The target is a Tox-PL-2 domain-containing protein from Cyanobacteriota, or possibly one domain of it. The binder is an antibody Fv, with its heavy chain (HC) and light chain (LC) each numbered sequentially.

Target sequence: MQEVLCLTNGADDSVIADLEEAIGNLVVRFPLLHCEECARTLKRWLKQRGIPGKLWRLSTQYDNEDFILSDRLEQQGCSETITENGVHYGVEVYGKIFDNLSRQGLSLEDWVQDFTSLSNQFTVEVIEEF

Starting design: VH: EVQLVQSGAEVKKPGESLKISCKGSGYDFRDYNIGWVRQMPGKGLEWMGYINLRKSKARYSEKFKVQVTISADKSISTAYLQWSSLKASDTAMYYCARGARRPEHGFAFDVWGQGTLVTVSS VL: DIVMTQTPLSLSVTPGQPASISCRSSQSLRFSKDIYLLHWYLQKPGQSPQLLIYEASNRFSGVPDRFSGSGSGTDFTLKISRVEAEDVGVYYCMQTRTLKYTFGQGTKVEIK

In silico complex, binder last:
């Protein structure tokens, strides 16, 4: 019996917190420059569990903006770029976006505001819903 | 004409608070960062930090992050540098400068204020 | 933090002669394929600093063409083809490659 439990609507805060902890433990295993692999792995993990999500892509707007810097990494003392082609990915699960830069997910607004490029202008788009 | 105009010179005693200002004009204040640079008497330039006006977020040099607060009031196109408790070693000239972004000048400080001399002595 | 090292720290030049100032960074300043976030400033006596060169090699508006910048990676040079009396002051390099900027120590240029 695969009867849908409407659990994701109004799900218990402890259930969501457990899910977010599991996601956080997964994503931090991926080093810098592996954000696409991280996103793909998290998407697969979620689909196997019947959990819906969205794949987000953040990209720089202009030619020659290949590097993106992260405030989360700067706070950890890391000044390395998170990308070398101007593109970064994240996976949204229940209103929070997860990537390989921290254990905790961020709202869309906080996720976008975490990043710096030469122009500070980004194209932010959902490239897949699952 | 793009200009940054700083508040006037200050003479203070150790332990006093201070807030100095930098007012921008002639451009859209929200489109640029405002940085603060210290120059101690006879010494070189030291970057203290900046505020990103779009994000309303300040970033600090490790040396200065617990010593000063950088803030802004966008409604009057003004950035601030603030101490809660001045020390004699804070005696210096303080510049504000505008950080241009591409396609302009790669975060270079392309416009500078005239400087604010802060003297802290007993 | 990226350390910026300038050489020489002081330079005396006969008017009309060339001058060259070196700036070396502890890490690459490359931000994209051909963009190096290294900038040069001049602080004339008693004045605020002024931008001369941005992104390693681009002259800022109004800067005379006797000033040129070059370099890549970690090694950058400012050249003045013929030093004039108005060029006296302290020259600084600065990197904006990271979220925390750094200046070099400065190079004082004098006329002898």
């Amino acid at each position: 019996m695969q009867e849908v439990l409407c659990l994701t609507n109004g799900a218990d805060d402890s259930v969501i917190a457990d899910l977010e902890e599991a996601i956080g433990n997964l994503v931090v295993r991926f080093p810098l420059l592996h954000c696409e692999e991280c996103a793909r792995t998290l998407k697969r993990w979620l689909k196997q569990r019947g959990i819906p999500g969205k794949l987000w892509r953040l990209s720089t707007q202009y030619d020659n903006e290949d590097f993106i810097l992260s405030d989360r990494l700067e706070q950890q003392g890391c000044s390395e770029t998170i990308t070398e082609n101007g593109v970064h990915y994240g996976v949204e699960v229940y209103g929070k976006i997860f990537d390989n830069l921290s254990r905790q997910g961020l709202s869309l607004e906080d996720w976008v505001q975490d990043f710096t490029s030469l122009s500070n202008q980004f194209t932010v788009e959902v490239i897949e819903e699952f | 004409e793009v200009q940054l105009v700083q508040s006037g010179a200050e003479v203070k005693k150790p332990g006093e608070s201070l807030k100095i200002s930098c007012k921008g004009s002639g451009y859209d204040f929200r489109d640029y960062n405002i940085g603060w640079v210290r120059q101690m008497p006879g010494k070189g330039l030291e970057w203290m930090g900046y505020i990103n006006l779009r994000k309303s977020k300040a970033r600090y040099s490790e040396k200065f992050k617990v010593q000063v607060t950088i803030s802004a009031d966008k409604s009057i196109s003004t950035a601030y540098l603030q101490w809660s408790s001045l020390k004699a070693s804070d005696t210096a000239m303080y510049y504000c400068a505008r950080g241009a972004r591409r396609p302009e000048h790669g975060f270079a400080f392309d416009v500078w204020g005239q400087g604010t001399l802060v003297t802290v002595s007993s | 933090d990226i350390v910026m090292t300038q050489t020489p720290l002081s330079l005396s030049v006969t008017p009309g002669q060339p001058a060259s100032i070196s700036c070396r960074s502890s890490q690459s300043l490359r931000f994209s394929k051909d963009i190096y976030l290294l900038h040069w400033y001049l602080q004339k006596p008693g004045q605020s600093p002024q931008l001369l060169i941005y992104e390693a090699s681009n002259r800022f508006s109004g800067v005379p063409d006797r000033f040129s910048g070059s370099g890549s990676g970690t090694d950058f040079t400012l050249k003045i083809s013929r030093v004039e009396a108005e060029d006296v002051g302290v020259y600084y390099c600065m990197q904006t490659r990271t979220l925390k900027y750094t200046f070099g120590q400065g190079t004082k240029v004098e006329i002898k």

The site is mostly loops, offering hydrophobic Phe67, Leu69 and Leu118, while acidic Asp71 and Glu74 sit in a helix. All structures here are computed, and every verdict on binding comes from a prediction rather than a measurement.

## Mutant 1

How does HC Phe107Gly + LC Ser32Phe + LC Thr98Ile alter the starting interaction? It is predicted to weaken it.

Originally, HC Phe107 rests on target Leu118, LC Ser32 hydrogen-bonds to target Asn64's backbone, and LC Thr98 meets target Ser79. The mutant has no reliable pose, so the cause stays open. The starting design remains the current lead.

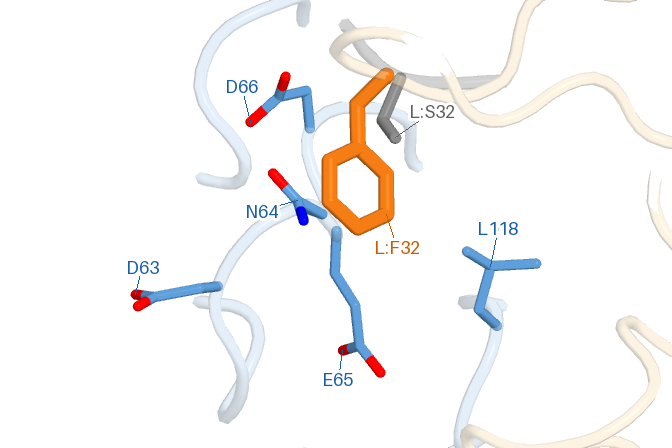
LC Ser32Phe on the earlier pose, old side chain gray and new orange, with target residues including Asn64 and Asp66 blue. The close-ups each come from a single predicted structure, whose polar contacts are dashed; the text follows the consensus of the predictions, so the two can differ.

## Mutant 2

Would LC Phe31Trp + LC Thr98Ser bind better or worse? Worse; predicted binding drops.

LC Phe31, in CDR-L1, nestles among target Phe67, Leu69, Ser117 and Leu118. Tryptophan may crowd them, and serine may offer target Ser79 less surface, though the new pose is uncertain.

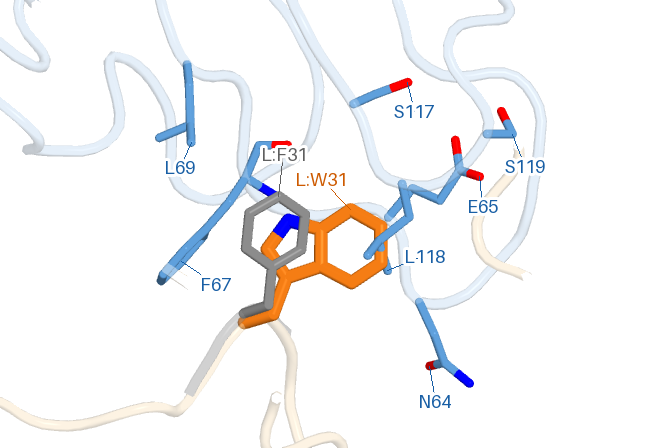
LC Phe31Trp on the earlier pose, with target Phe67, Leu69 and Leu118.

## Mutant 3

How does the favorability of binding change with HC Lys55His + LC Arg97His? It is computed to go down.

HC Lys55, in CDR-H2, hydrogen-bonds to target Thr116 and the backbone of Gln113 and Phe115, while LC Arg97 lies against target Phe67. Shorter, mostly neutral histidines may not reach these partners, but no dependable structure confirms it.

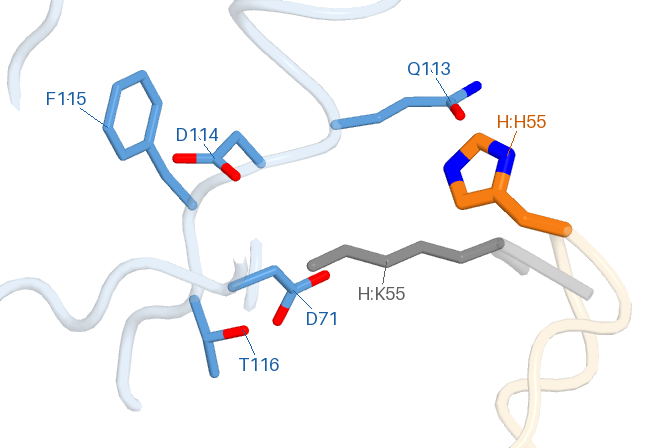
HC Lys55His on the earlier pose, with target Gln113, Phe115 and Thr116.

## Mutant 4

What does HC Arg101Lys + HC Arg102Asp + LC Phe31Tyr do to the interaction? The modelled interaction is diminished.

The two CDR-H3 arginines lean on target Asn120 and Leu118. Aspartate reverses a charge beside that leucine, and tyrosine brings a hydroxyl to the hydrophobic patch. Either could hurt; the mutant's placement is unresolved.

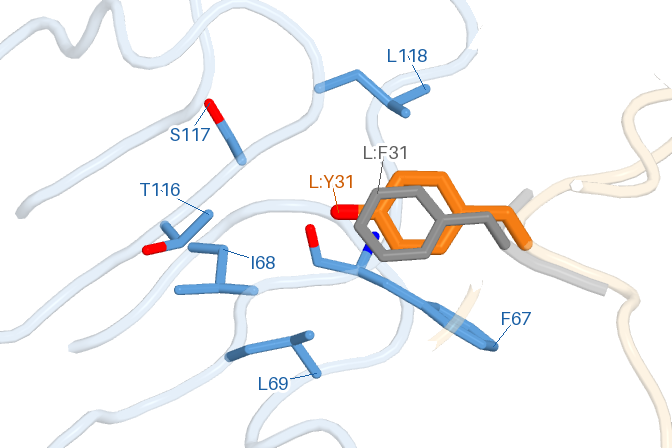
LC Phe31Tyr on the earlier pose, with target Phe67, Leu69 and Leu118.

## Mutant 5

Does HC Arg101Pro bind better or worse than the current lead? Far better, by prediction, and it is carried forward.

Arginine touches target Asn120, whereas proline fits against both Ser119 and Asn120. Its ring restricts the backbone and may hold CDR-H3 in a shape that suits this target loop. The gain comes despite HC Lys55 losing its hydrogen bond to target Thr116.

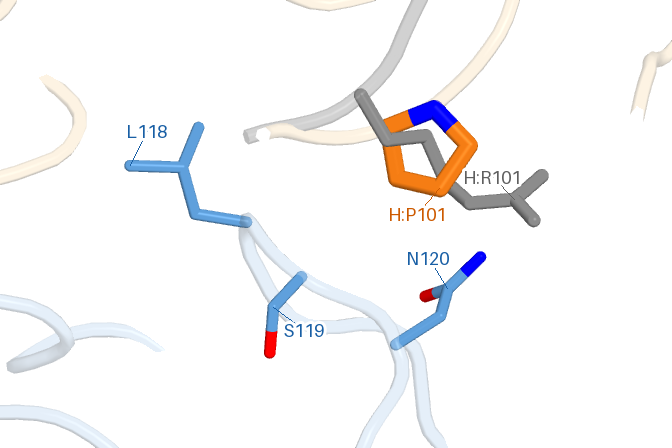
HC Arg101Pro with target Leu118, Ser119 and Asn120.

## Mutant 6

Is binding more or less favorable with LC Ser32His? Its computed favorability falls sharply.

Histidine trades serine's hydrogen bond to target Asn64's backbone for one to Asp66. Elsewhere, HC Pro101, LC Phe31 and LC Ile35 lose contact with target Asn120, Ser117 and Leu118, respectively. The larger side chain seems to disturb the wider fit.

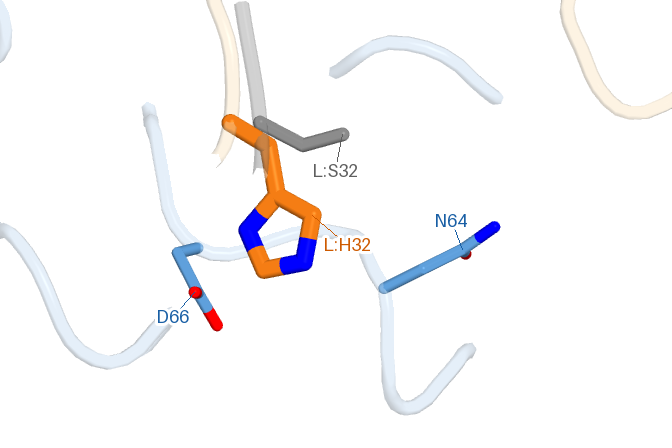
LC Ser32His with target Asn64 and Asp66.

## Mutant 7

How does LC Arg30Leu + LC Leu99Val alter the interaction? It is predicted to become much weaker.

LC Arg30 lies against target Phe67, and LC Leu99, in CDR-L3, spans target Leu69, Asp71, Glu74 and Thr116. Valine may be too short for that role, although no trustworthy pose emerges.

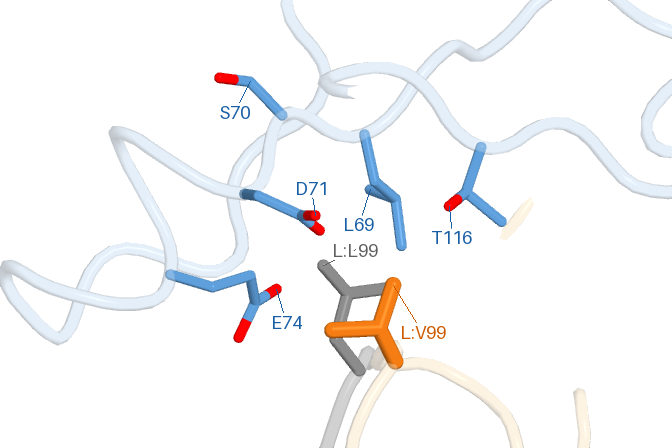
LC Leu99Val with target Leu69, Asp71, Glu74 and Thr116.

## Mutant 8

Is HC Arg59Lys + LC Ser32Ala a better or worse binder? Better; predicted binding improves, and this becomes the current lead.

In CDR-H2, arginine pairs with target Asp71 and hydrogen-bonds to Thr116; lysine instead forms salt bridges with both Asp71 and Glu74. Alanine gives up the bond to target Asn64 and only grazes that loop. LC Gln27 gains a hydrogen bond to target Ser79, while HC Lys57 loses its bridge to target Asp71. Neither mutation can be credited alone.

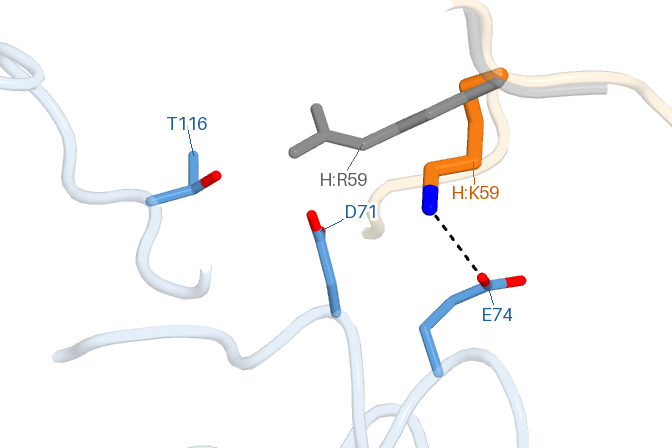
HC Arg59Lys with target Asp71, Glu74 and Thr116.

## Mutant 9

How does HC Gly99Ala + LC Ala32His affect the favorability of binding? It drops steeply in the model.

HC Gly99 has no lasting target contact, so any effect there is probably on CDR-H3's shape. The pose is undetermined, but histidine beside target Asn64 has already proved costly alone.

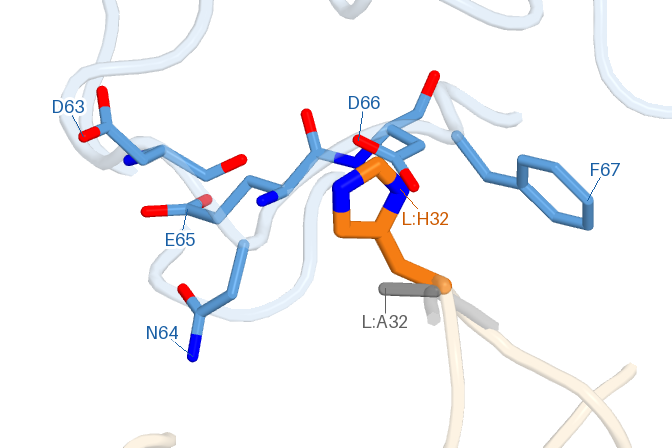
LC Ala32His on the earlier pose, with target Asn64 and Asp66.

## Mutant 10

What happens to the interaction with HC Asn52Asp + HC Arg54Lys + LC Ala32Ser? It is predicted to strengthen, and all three mutations are kept.

Serine restores the hydrogen bond to target Asn64's backbone. HC residue 52 now brushes target Asn120, while HC residue 54 still lacks a steady partner. HC Lys57 regains target Asp71, but HC Lys59 and LC Lys100 lose their salt bridges to target Glu74. These exchanges single out no cause.

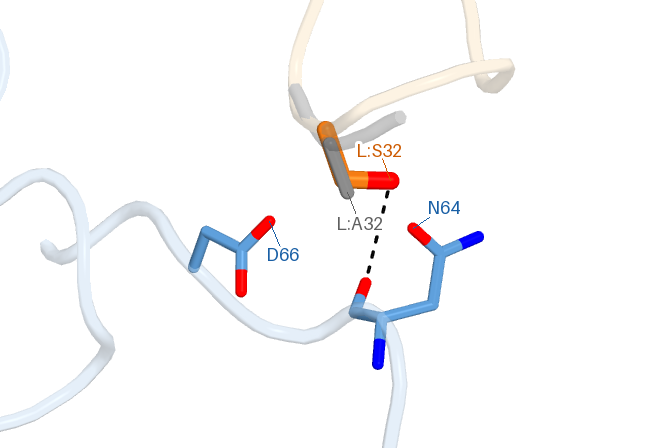
LC Ala32Ser with target Asn64 and Asp66.

## Mutant 11

Would HC Phe107Gly + LC Asp34Ser bind better or worse? Far worse, the prediction says.

Glycine removes the ring now resting on target Thr116 and may loosen CDR-H3. LC residue 34 has no stable target contact in either form, though an indirect effect remains possible.

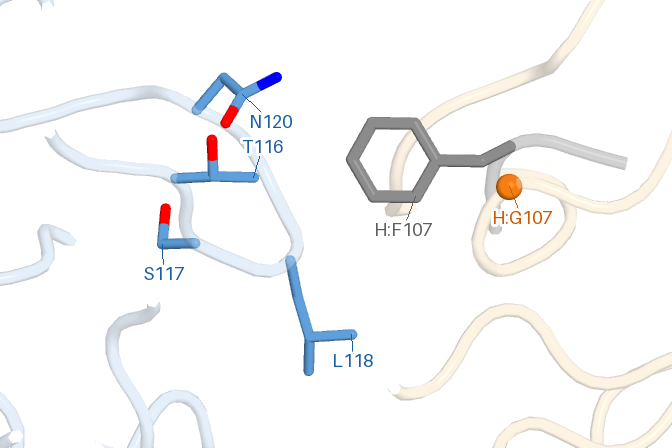
HC Phe107Gly with target Thr116 and Leu118.

## Mutant 12

Is binding more or less favorable with HC Lys55Asn + HC Lys59Gly? It is computed to be much less favorable.

These lysines engage the target's Gln113 and Phe115 backbone and its Asp71 side chain. No firm pose results, but removing two positive charges beside an acidic patch is plausibly costly.

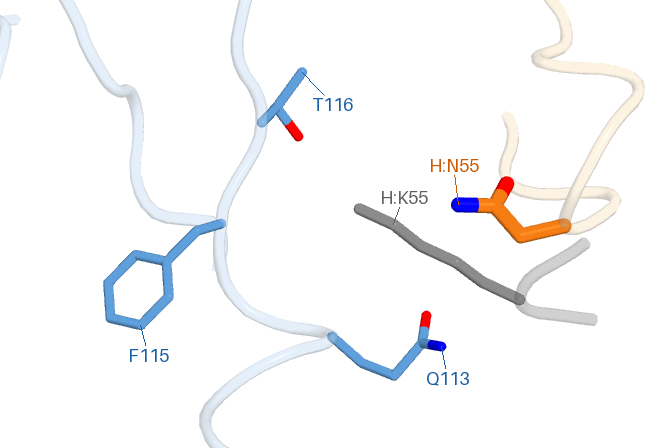
HC Lys55Asn with target Gln113, Phe115 and Thr116.

## Mutant 13

How does HC Arg102Ile + LC Ser32Tyr change the interaction? The expected interaction is greatly diminished.

HC Arg102 lies against target Leu118, their backbones hydrogen-bonded. Branched isoleucine might strain that pairing, and tyrosine might crowd target Asn64, but the mutant cannot be placed reliably.

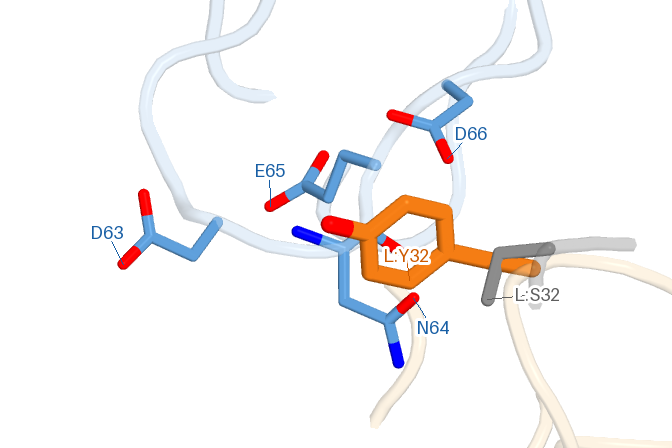
LC Ser32Tyr on the earlier pose, with target Asn64 and Asp66.

## Mutant 14

Does HC Lys59Arg + LC Ser32Arg bind better or worse than the current lead? Much worse, as modelled.

HC Arg59 keeps the bridge to target Asp71 and adds a hydrogen bond to Thr116, while LC Arg32 retains the bond to target Asn64. HC Asp52 also bonds to target Asn120, and HC Phe107 reaches target Leu118. The contacts do not explain the loss.

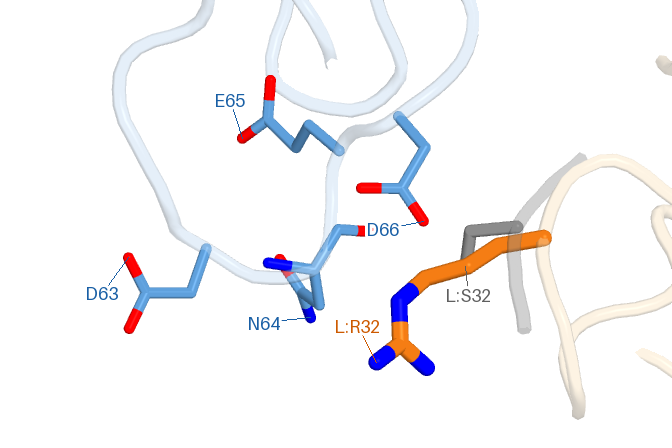
LC Ser32Arg with target Asn64 and Asp66.

## Mutant 15

What does HC Lys59Arg + LC Thr98His do to the favorability of binding? It is predicted to fall a long way.

Arginine again engages target Asp71 and Thr116, but histidine abandons threonine's contact with target Ser79 and merely skims Phe67. The antibody sits differently, suggesting that the earlier fit accommodates this pair poorly.

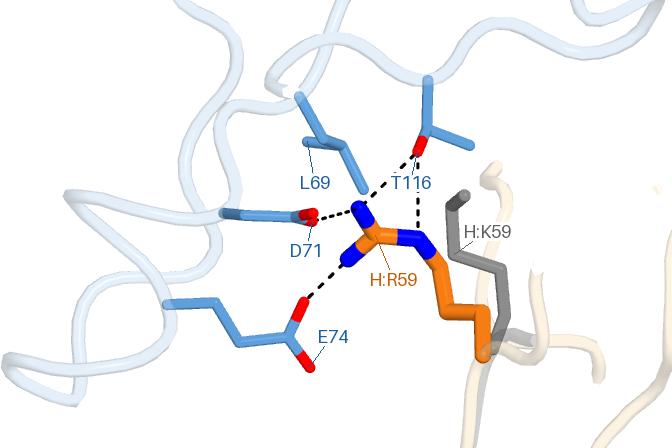
HC Lys59Arg, with the old binder laid onto the new pose, near target Asp71 and Thr116.

## Mutant 16

How does the interaction respond to HC Lys55His + HC Pro101Gln + LC Leu99Asn? The computed interaction weakens greatly.

This replaces the lysine bonding to target Gln113 and Phe115, the proline against Ser119, and the leucine covering Leu69. Lost reach, rigidity or hydrophobic surface could each matter, and no convincing pose distinguishes them.

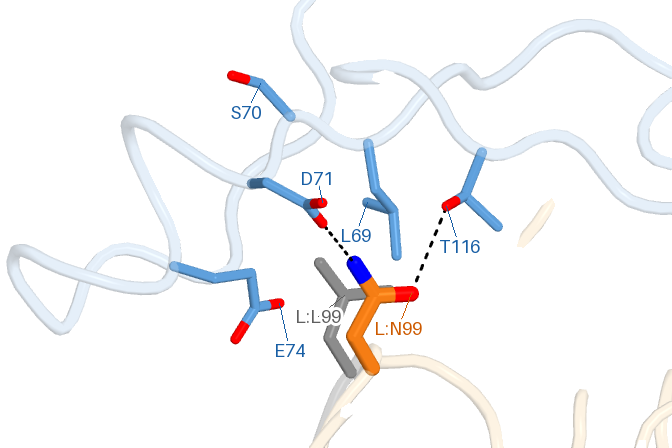
LC Leu99Asn with target Leu69, Asp71, Glu74 and Thr116.

## Mutant 17

Is HC Arg102Gln + LC Arg30Tyr + LC Phe31Tyr a better or worse binder? Far worse, according to the prediction.

HC Gln102 and LC Tyr30 keep their target partners, Leu118 and Phe67. LC Tyr31 hydrogen-bonds to the backbone of both but leaves target Leu69 and Ser117. Despite other new contacts, HC Pro101 loses target Asn120, and LC Arg97 its bond to target Ser79. Added polar bonds may not repay the lost fit.

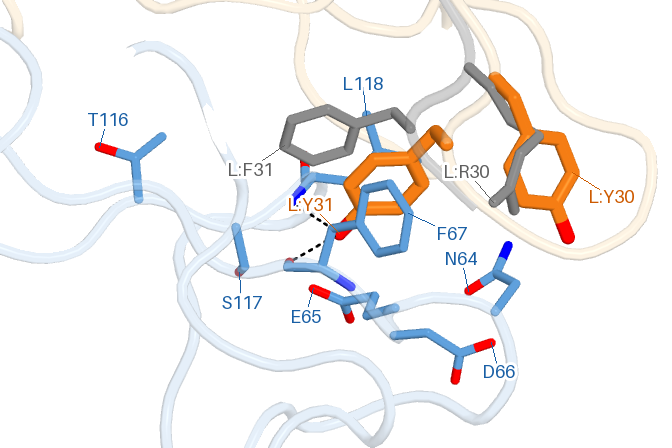
LC Phe31Tyr + LC Arg30Tyr with target Phe67, Ser117 and Leu118.

## What the target asks of a binder

Mutant 10 ranks best, with predicted binding far better than the start's. It carries HC Asn52Asp + HC Arg54Lys + HC Arg59Lys + HC Arg101Pro and the original LC.

Final design: VH: EVQLVQSGAEVKKPGESLKISCKGSGYDFRDYNIGWVRQMPGKGLEWMGYIDLKKSKAKYSEKFKVQVTISADKSISTAYLQWSSLKASDTAMYYCARGAPRPEHGFAFDVWGQGTLVTVSS VL: DIVMTQTPLSLSVTPGQPASISCRSSQSLRFSKDIYLLHWYLQKPGQSPQLLIYEASNRFSGVPDRFSGSGSGTDFTLKISRVEAEDVGVYYCMQTRTLKYTFGQGTKVEIK

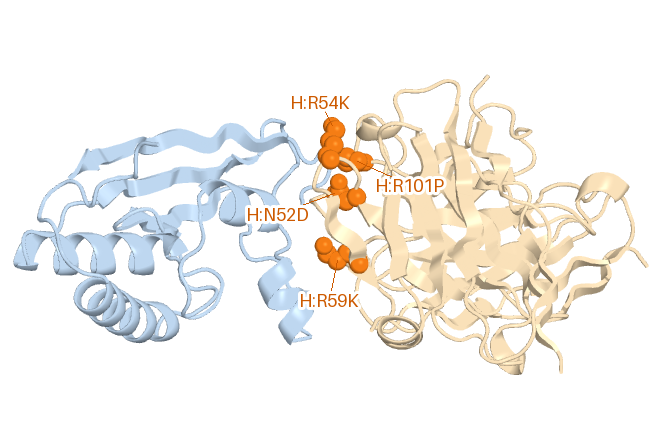
The final complex, target pale blue and binder pale orange, with side chains that differ from the start as orange spheres.

The predictions most clearly favor proline at HC 101, against target Ser119 and Asn120, the only gain traced to a single mutation. They also favor lysines at HC 55, 57 and 59, facing target Asp71 and the backbone of Gln113 and Phe115.

Around target Leu69, Thr116 and Leu118, the preferred design keeps hydrophobic LC Phe31, Ile35, Leu37 and Leu99, along with HC Phe107 and the backbone pairing of HC Arg102. Small, polar LC Ser32 and Thr98 meet target Asn64 and Ser79.

The predictions argue against bulk at LC 32, especially histidine. Less certainly, because these mutations come in combinations, they discourage tyrosine or tryptophan at LC 31 and shorter side chains at HC 55, HC 107 and LC 99. Extra hydrogen bonds alone do not ensure better predicted binding.